The target is a KTSC domain-containing protein from Sphingomonadaceae: MFDITSQAAIDTTAVHLKGRDGEFLYTTDGKPVQIVIYGPSSKQFSVIEARQTNRVLKRMNDNDGKHTAVAPEQRAAEQAEDLAELTVSFENLAYPPAGTLKGKELFQALYADSTLGFIPPQIIKAMKDWGNFKPGSTGN

The starting binder is a nanobody: DVQLQESGGGLVQAGGSLRLSCAASGSDLKFFASGWWRQAPGKEREFVARIKRGTDTTLADSVKGRFTISIDSAENTLALQMNRLKPEDTAVYYCFAWDFDQYWGQGTQVTVSS

Predicted structure:
Amino acid sequence: MFDITSQAAIDTTAVHLKGRDGEFLYTTDGKPVQIVIYGPSSKQFSVIEARQTNRVLKRMNDNDGKHTAVAPEQRAAEQAEDLAELTVSFENLAYPPAGTLKGKELFQALYADSTLGFIPPQIIKAMKDWGNFKPGSTGN
Amino acid sequence: DVQLQESGGGLVQAGGSLRLSCAASGSDLKFFASGWWRQAPGKEREFVARIKRGTDTTLADSVKGRFTISIDSAENTLALQMNRLKPEDTAVYYCFAWDFDQYWGQGTQVTVSS
């Protein structure tokens, strides 16, 4: 019997974060600072695709079927919510301003922080580049 | 950056066929999902067909067996083959694509006369 699950797609990847200066971030003892996200084969990815489509359709219905421009603040808030849903964990990464928040609420707080605006683009780029991900890689 | 452009719409007799195409301008981009929605006069935009990762297709019940969605990877185009067209298929057909950002085309008119 061949175990077909040996061919299963990897459902998560780790994004090794870069700082504002473009350099990879490490802890003082040399561990990579990472955010782990769900990949394109995940149910979470499908849910987010559907949610974004529904937002667009609702706005079009309110604008006589025409595409509606979204205020920058609303777009940022929606992005933070979606990225939080796609986030599995923070690894070697602390975000003290979130206080006792955990899980999705912690993730959303980080993504919504305008002072950390260099982080969401890295996550989005990793999602868009997923086709280069190969089984057995730890991500970068 | 990325713009979607539909083509292939027009006037056709009931029972006829049309093939819609959607081209993405710009570099060769991989979309996680792409597809078609349509809007008839006075109605809300409704789902027609979606293809995920180039192979996983979903069709609205009203078009199953009549419409086929596909990707032409050589030309980086999305196609909708519409067979056995009915007057109720009359609508503006919109191409969409998704790679965490959403992209929509301008629409192409399909009119099916009885």
């Amino acid at each position: 019997m061949f175990d077909i699950t040996s061919q299963a797609a990897i459902d998560t990847t780790a994004v090794h974060l870069k700082g504002r200066d473009g350099e990879f971030l490490y802890t003082t003892d040399g561990k990579p600072v990472q955010i782990v996200i769900y990949g394109p084969s995940s149910k979470q990815f499908s849910v987010i695709e559907a949610r974004q489509t529904n937002r667009v359709l609702k706005r079009m219905n309110d604008n006589d079927g025409k595409h509606t421009a979204v205020a920058p603040e609303q777009r940022a808030a929606e992005q933070a919510e979606d990225l939080a849903e796609l986030t599995v964990s923070f690894e070697n990464l602390a975000y003290p301003p979130a206080g006792t928040l955990k899980g999705k609420e912690l993730f959303q707080a980080l993504y919504a922080d305008s002072t950390l605006g260099f982080i969401p683009p890295q996550i989005i780029k990793a999602m868009k580049d997923w086709g280069n991900f190969k089984p057995g890689s730890t991500g970068n | 950056d990325v713009q979607l452009q539909e083509s292939g719409g027009g006037l056709v007799q009931a029972g006829g066929s049309l093939r819609l195409s959607c081209a993405a301008s710009g570099s060769d981009l991989k979309f996680f999902a792409s597809g078609w929605w349509r809007q008839a006069p006075g109605k809300e935009r409704e789902f027609v067909a979606r293809i995920k990762r180039g192979t996983d297709t979903t069709l609205a019940d009203s078009v199953k067996g009549r419409f086929t969605i596909s990707i032409d990877s050589a030309e980086n185009t999305l196609a909708l083959q519409m067979n056995r067209l009915k007057p109720e298929d009359t609508a503006v057909y919109y191409c969409f694509a998704w790679d965490f950002d959403q992209y929509w085309g301008q629409g192409t008119q399909v009119t099916v006369s009885s």

The site is largely helical, comprising target residues F45 to N61, a mostly hydrophobic patch around L83, L86, I124 and M127, and neighbouring loops. The binder initially reaches it with all three complementarity-determining regions (CDRs) and part of its framework. Numbering is sequential along each chain and follows no antibody scheme. All structures and effects on binding are computed predictions, presumably reasonable but not measured.

The first variant carries F32Y in CDR1, where the phenylalanine rests against target P40, F45, M127 and K128. It ranks about level with the start, which remains the current lead. The binder shifts, and the tyrosine retains only target P40 and F45, so the hydroxyl seems tolerated without offering a net gain.

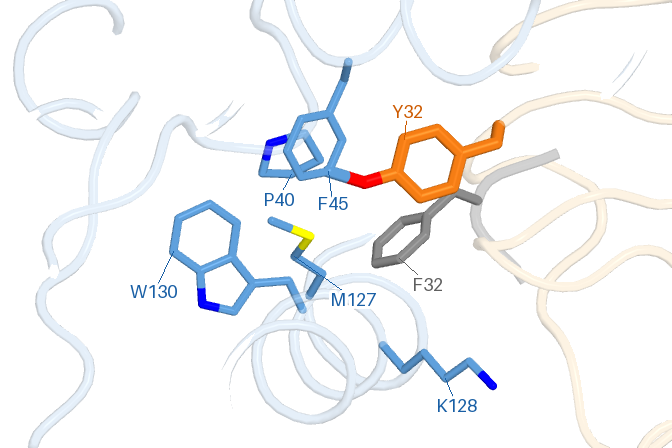
Binder F32Y beside target P40, F45, M127 and K128, with the old side chain gray, the new one orange and target residues blue. The close-ups each come from a single predicted structure, whose polar contacts are dashed; the text goes by what most predictions agree on, which may be fewer bonds.

In CDR3, F100W replaces a ring that contacts target D82, L83, L86, I124 and M127, while its backbone hydrogen-bonds to Q52. The modelled interface improves, and this variant becomes the current lead. Tryptophan loses the backbone bond but keeps the other contacts and adds target I48, probably because the larger indole covers the hydrophobic patch more fully.

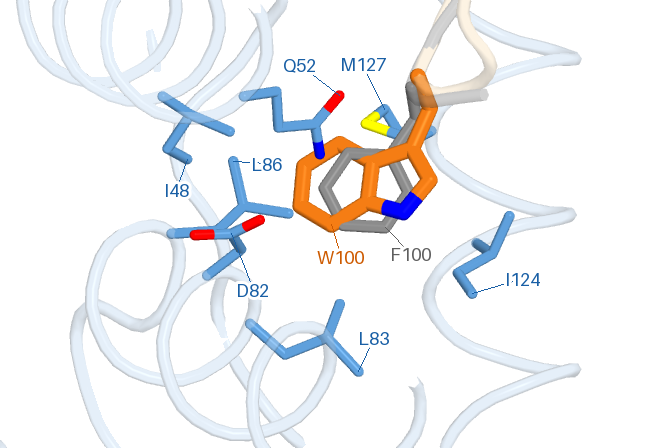
Binder F100W among target I48, D82, L83, L86, I124 and M127.

The next variant combines D28Y, W98R and D99Q. Binder D28 has no stable partner, D99 grazes target K128, and W98 lies against target F45, I48, E49 and Q52, hydrogen-bonding to the last. The combination ranks lower. Arginine keeps target E49 and the Q52 bond but loses F45 and I48; the glutamine meets K128, and the tyrosine stays unengaged. Lost aromatic packing is a plausible cause, though it is not isolated.

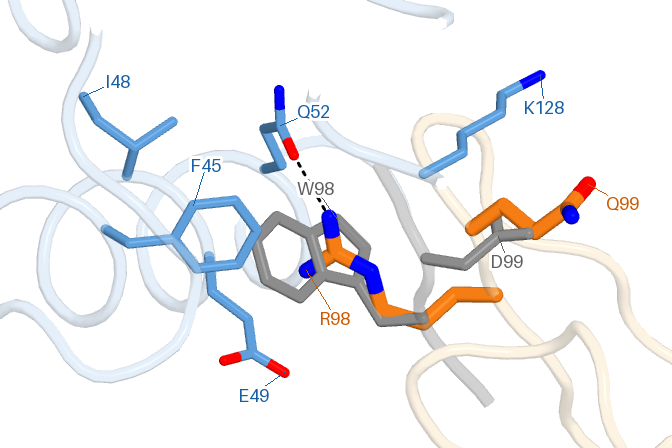
Binder W98R and D99Q with target F45, I48, E49, Q52 and K128.

F32I puts a branched aliphatic side chain in place of a ring that, in the current lead, touches target P40, F45, M127, K128 and G131. This variant is predicted to bind worse. Isoleucine makes no lasting contact, suggesting that it lacks the reach and flat face this surface needs.

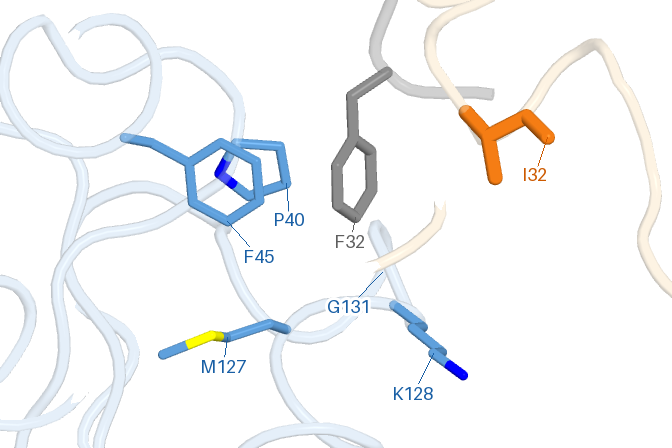
Binder F32I with target P40, F45, M127, K128 and G131.

In CDR2, K52N changes a lysine that hydrogen-bonds to target S46. The modelled interface deteriorates. Asparagine only brushes that serine: although it can form hydrogen bonds, it is probably too short to span the gap.

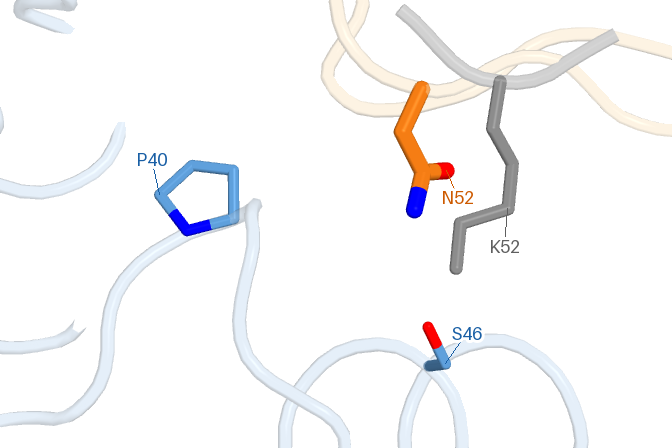
Binder K52N near target P40 and S46.

F32L, R50H and R53T come together. Binder F32 has the contacts just described, R50 lightly touches target E49, and R53 leans on target S41. The variant ranks far lower. Leucine gives up the ring's partners and merely skims target W130, which binder T53 and F31 now contact, while histidine stays marginal at target E49. The loss of the ring echoes F32I, but removing both arginines may also matter.

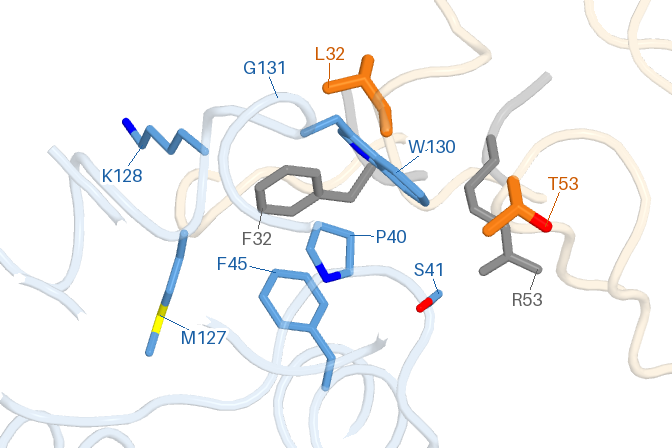
Binder F32L and R53T with target P40, S41, F45 and W130.

Another variant pairs F96E with W98L. Binder F96 makes glancing contact with target E49 and T53, beside the helical stretch from F45 to Q52 that binder W98 covers. Predicted binding is far worse. The binder cannot be placed reliably, so new contacts are unknown. A carboxylate near target E49 and a smaller side chain at binder position 98 could each be responsible.

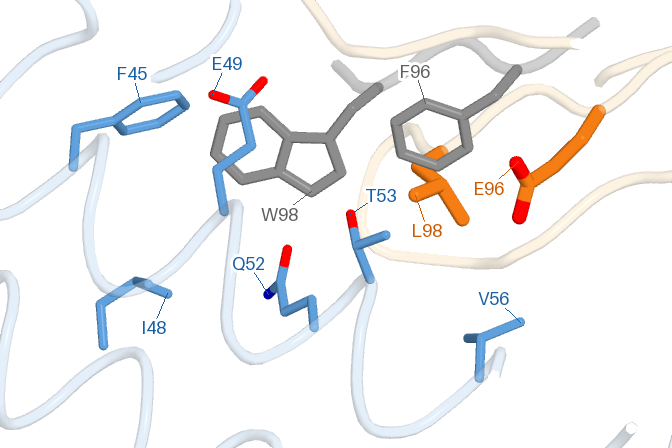
Binder W98L and F96E with target F45, I48, E49, Q52 and T53.

F32H and W98Y exchange two rings for other rings. Both original residues touch target F45, with the phenylalanine extending to P40 and M127 and the tryptophan to I48, E49 and Q52. The modelled interface deteriorates sharply, and no dependable arrangement of the complex emerges. Aromatic character alone appears insufficient at one or both positions.

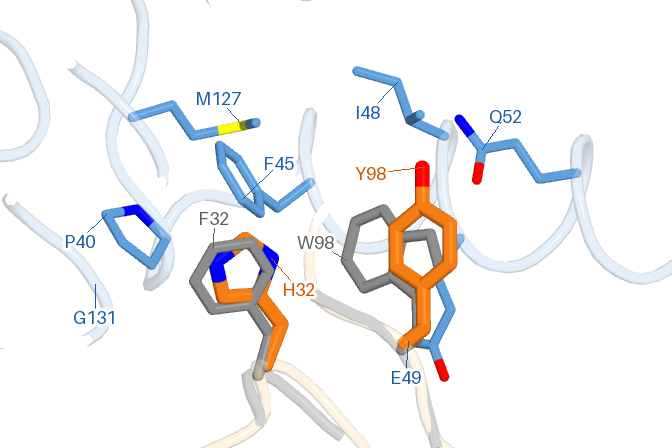
Binder W98Y and F32H, laid onto the earlier design's pose, with target P40, F45, I48, E49 and Q52.

Within CDR1, a variant joins D28N, L29I and F32Y. Neither binder D28 nor L29 holds the target consistently, whereas F32 sits among target P40, F45, M127, K128 and G131. The variant ranks higher, and all three changes are carried forward. In a shifted pose, the tyrosine contacts target P40 and F45 and hydrogen-bonds to the P40 backbone, while the other new residues just reach target K134.

The surrounding binder residues also engage that target loop: A24 meets target P135, K30 meets target G131, and the G26 backbone bonds to target K134, although R53 leaves target S41. Since F32Y alone is neutral in the starting design, the gain may depend on its neighbours helping to reseat CDR1, or on the presence of binder W100.

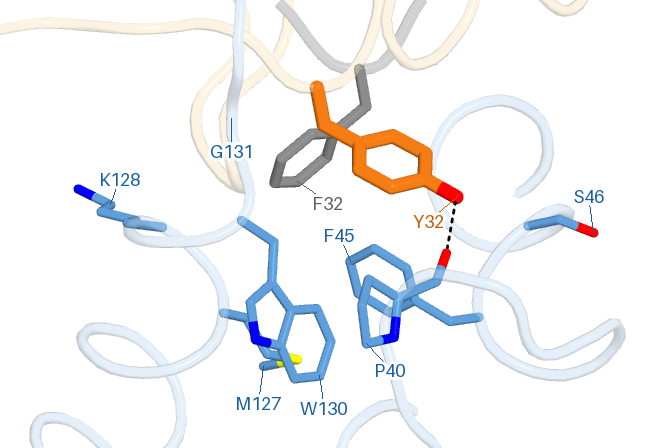
Binder F32Y with target P40, F45, S46, M127 and G131.

K30V alters a lysine that now runs along target G131, N132 and F133. The result is predicted to bind worse. Valine finds no regular partner and the binder moves. Its Y32 gains target S46 and E49, but A24, G26 and F31 lose their links to target P135, K134 and N132, respectively. The long lysine side chain probably helps hold this whole segment against the loop.

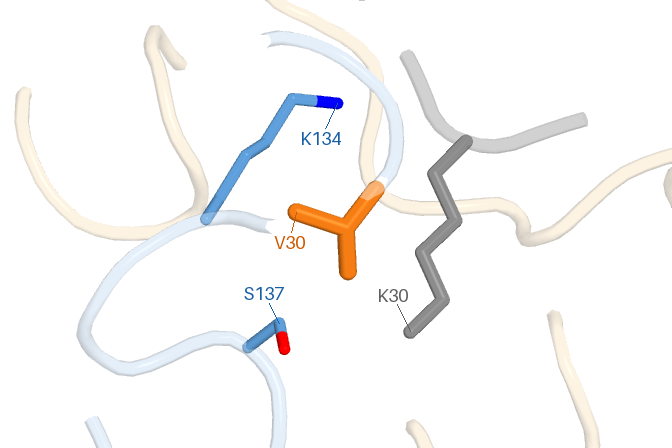
Binder K30V near target K134 and S137, with the old binder laid onto the new pose.

G26H and D101E change a glycine whose backbone bonds to target K134 and an aspartate that forms a salt bridge with target K128. This pair ranks lower. Glutamate preserves the bridge, but histidine disengages, and binder K30 loses target F133. Glycine may permit a backbone shape that histidine disfavors, though a cost from the longer acid cannot be excluded.

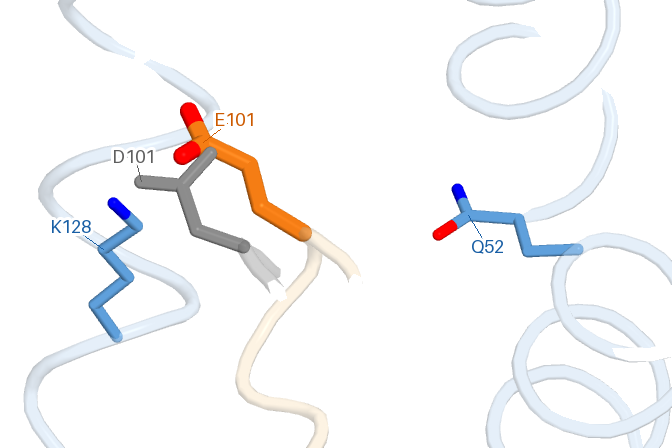
Binder D101E with target Q52 and K128.

K52R is next combined with Q102L. The lysine hydrogen-bonds to the backbone of target S46, and the glutamine to target T53 and the backbone of Q52. The modelled interface improves, making this the current lead. Arginine keeps the backbone bond and adds a salt bridge to target E49, while leucine trades polar bonds for packing against T53 and V56. Nearby, binder W37 moves from target T53 to M60, and binder G26 loses its bond to target K134. Better charge pairing, a nonpolar match to the helix, or both could explain the gain.

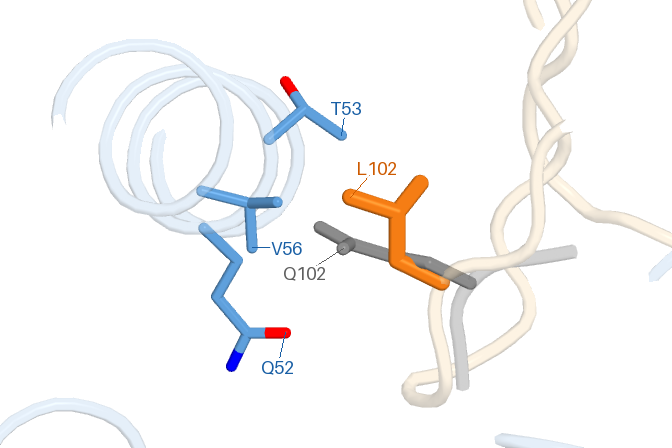
Binder Q102L with target Q52, T53 and V56.

N28S and D101F replace an asparagine at the edge of target K134 and the aspartate paired with target K128. The variant is predicted to bind worse. The pose changes, serine has no persistent contact, and phenylalanine settles against target I124. Binder D99 takes over the salt bridge, but this rearrangement apparently does not make up for the original pairing and for lost contacts with target E49, M60 and N61.

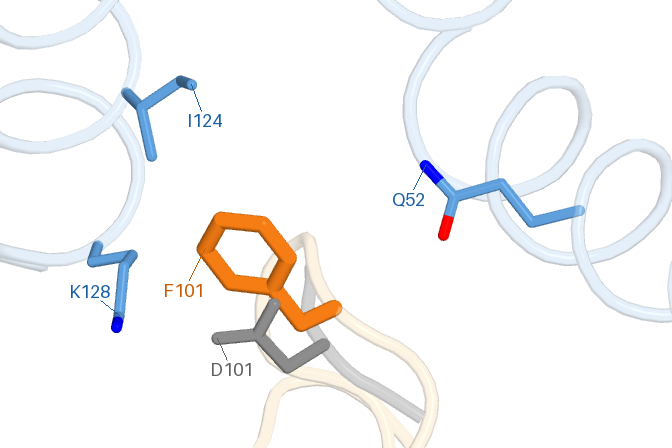
Binder D101F with target Q52, I124 and K128.

A further variant carries K30M, D99K and W100Y. Binder K30 follows the target loop from G131 to K134, D99 brushes target K128, and W100 spans target I48, Q52, D82, L83, L86, I124, M127 and K128. It ranks far below the current lead. Methionine only grazes target W130, and tyrosine keeps just L83, L86, I124 and M127. The new lysine bonds to the backbone of target K128, but thinner contact at both the loop and the hydrophobic patch probably outweighs this.

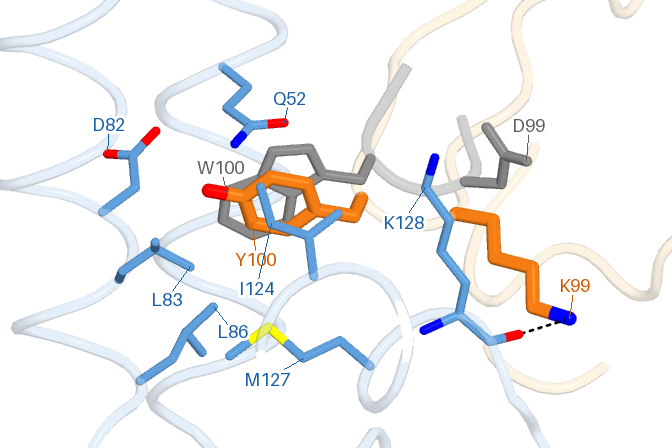
Binder W100Y and D99K with target D82, L83, L86, I124, M127 and K128.

K30V and W100N change the same loop-facing lysine and the tryptophan in the hydrophobic patch. The modelled interface deteriorates severely, leaving the binder's position too uncertain to assign contacts. K30V alone costs less in an earlier lead, which suggests that a small polar residue at binder position 100 adds substantial harm.

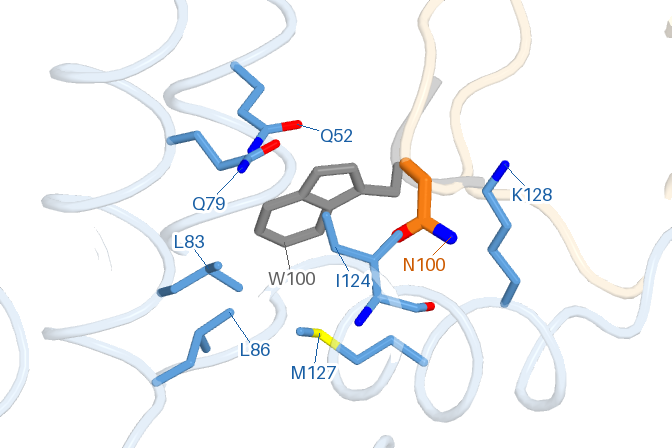
Binder W100N, laid onto the earlier design's pose, with target L83, L86, I124 and M127.

The best design carries D28N, L29I, F32Y, K52R, F100W and Q102L, ranks far higher than the start, and has a confidently predicted interface: DVQLQESGGGLVQAGGSLRLSCAASGSNIKFYASGWWRQAPGKEREFVARIRRGTDTTLADSVKGRFTISIDSAENTLALQMNRLKPEDTAVYYCFAWDWDLYWGQGTQVTVSS

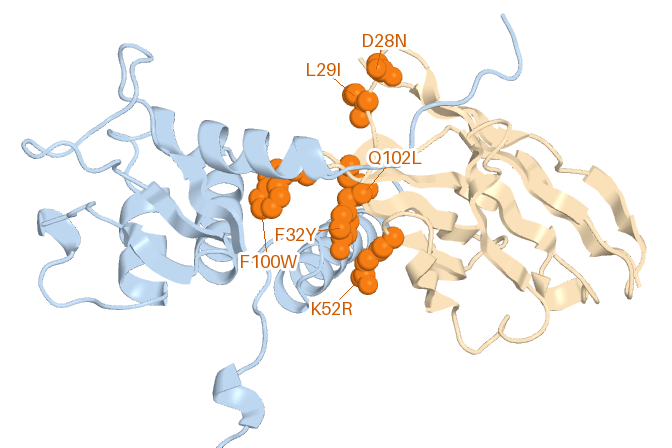
The whole final complex, with the target pale blue, the binder pale orange and side chains that differ from the start as orange spheres.

Against this target, the predictions favor two large aromatic anchors in CDR3: W100 in the patch around target L83, L86, I124 and M127, and W98 along the helix bearing target F45 and Q52, although W98 is only ever changed alongside other residues. In CDR1 they favor phenylalanine or tyrosine at position 32 against target P40 and F45, with tyrosine accompanied by binder N28 and I29, and a lysine at 30 along the target loop from G131 to K134.

Around these anchors, the preferred binder has a long basic residue at 52 to reach target S46 and E49, an acid at 101 for target K128 and, together with R52, a leucine at 102 against target T53 and V56. Framework residues W37, R45 and W104 cover the target helix near M60. The changes to avoid are aliphatic residues at binder position 32, short side chains at 30 or 52 and, on the evidence of combined changes, replacement of either anchoring tryptophan, G26 or the negative charge at 101.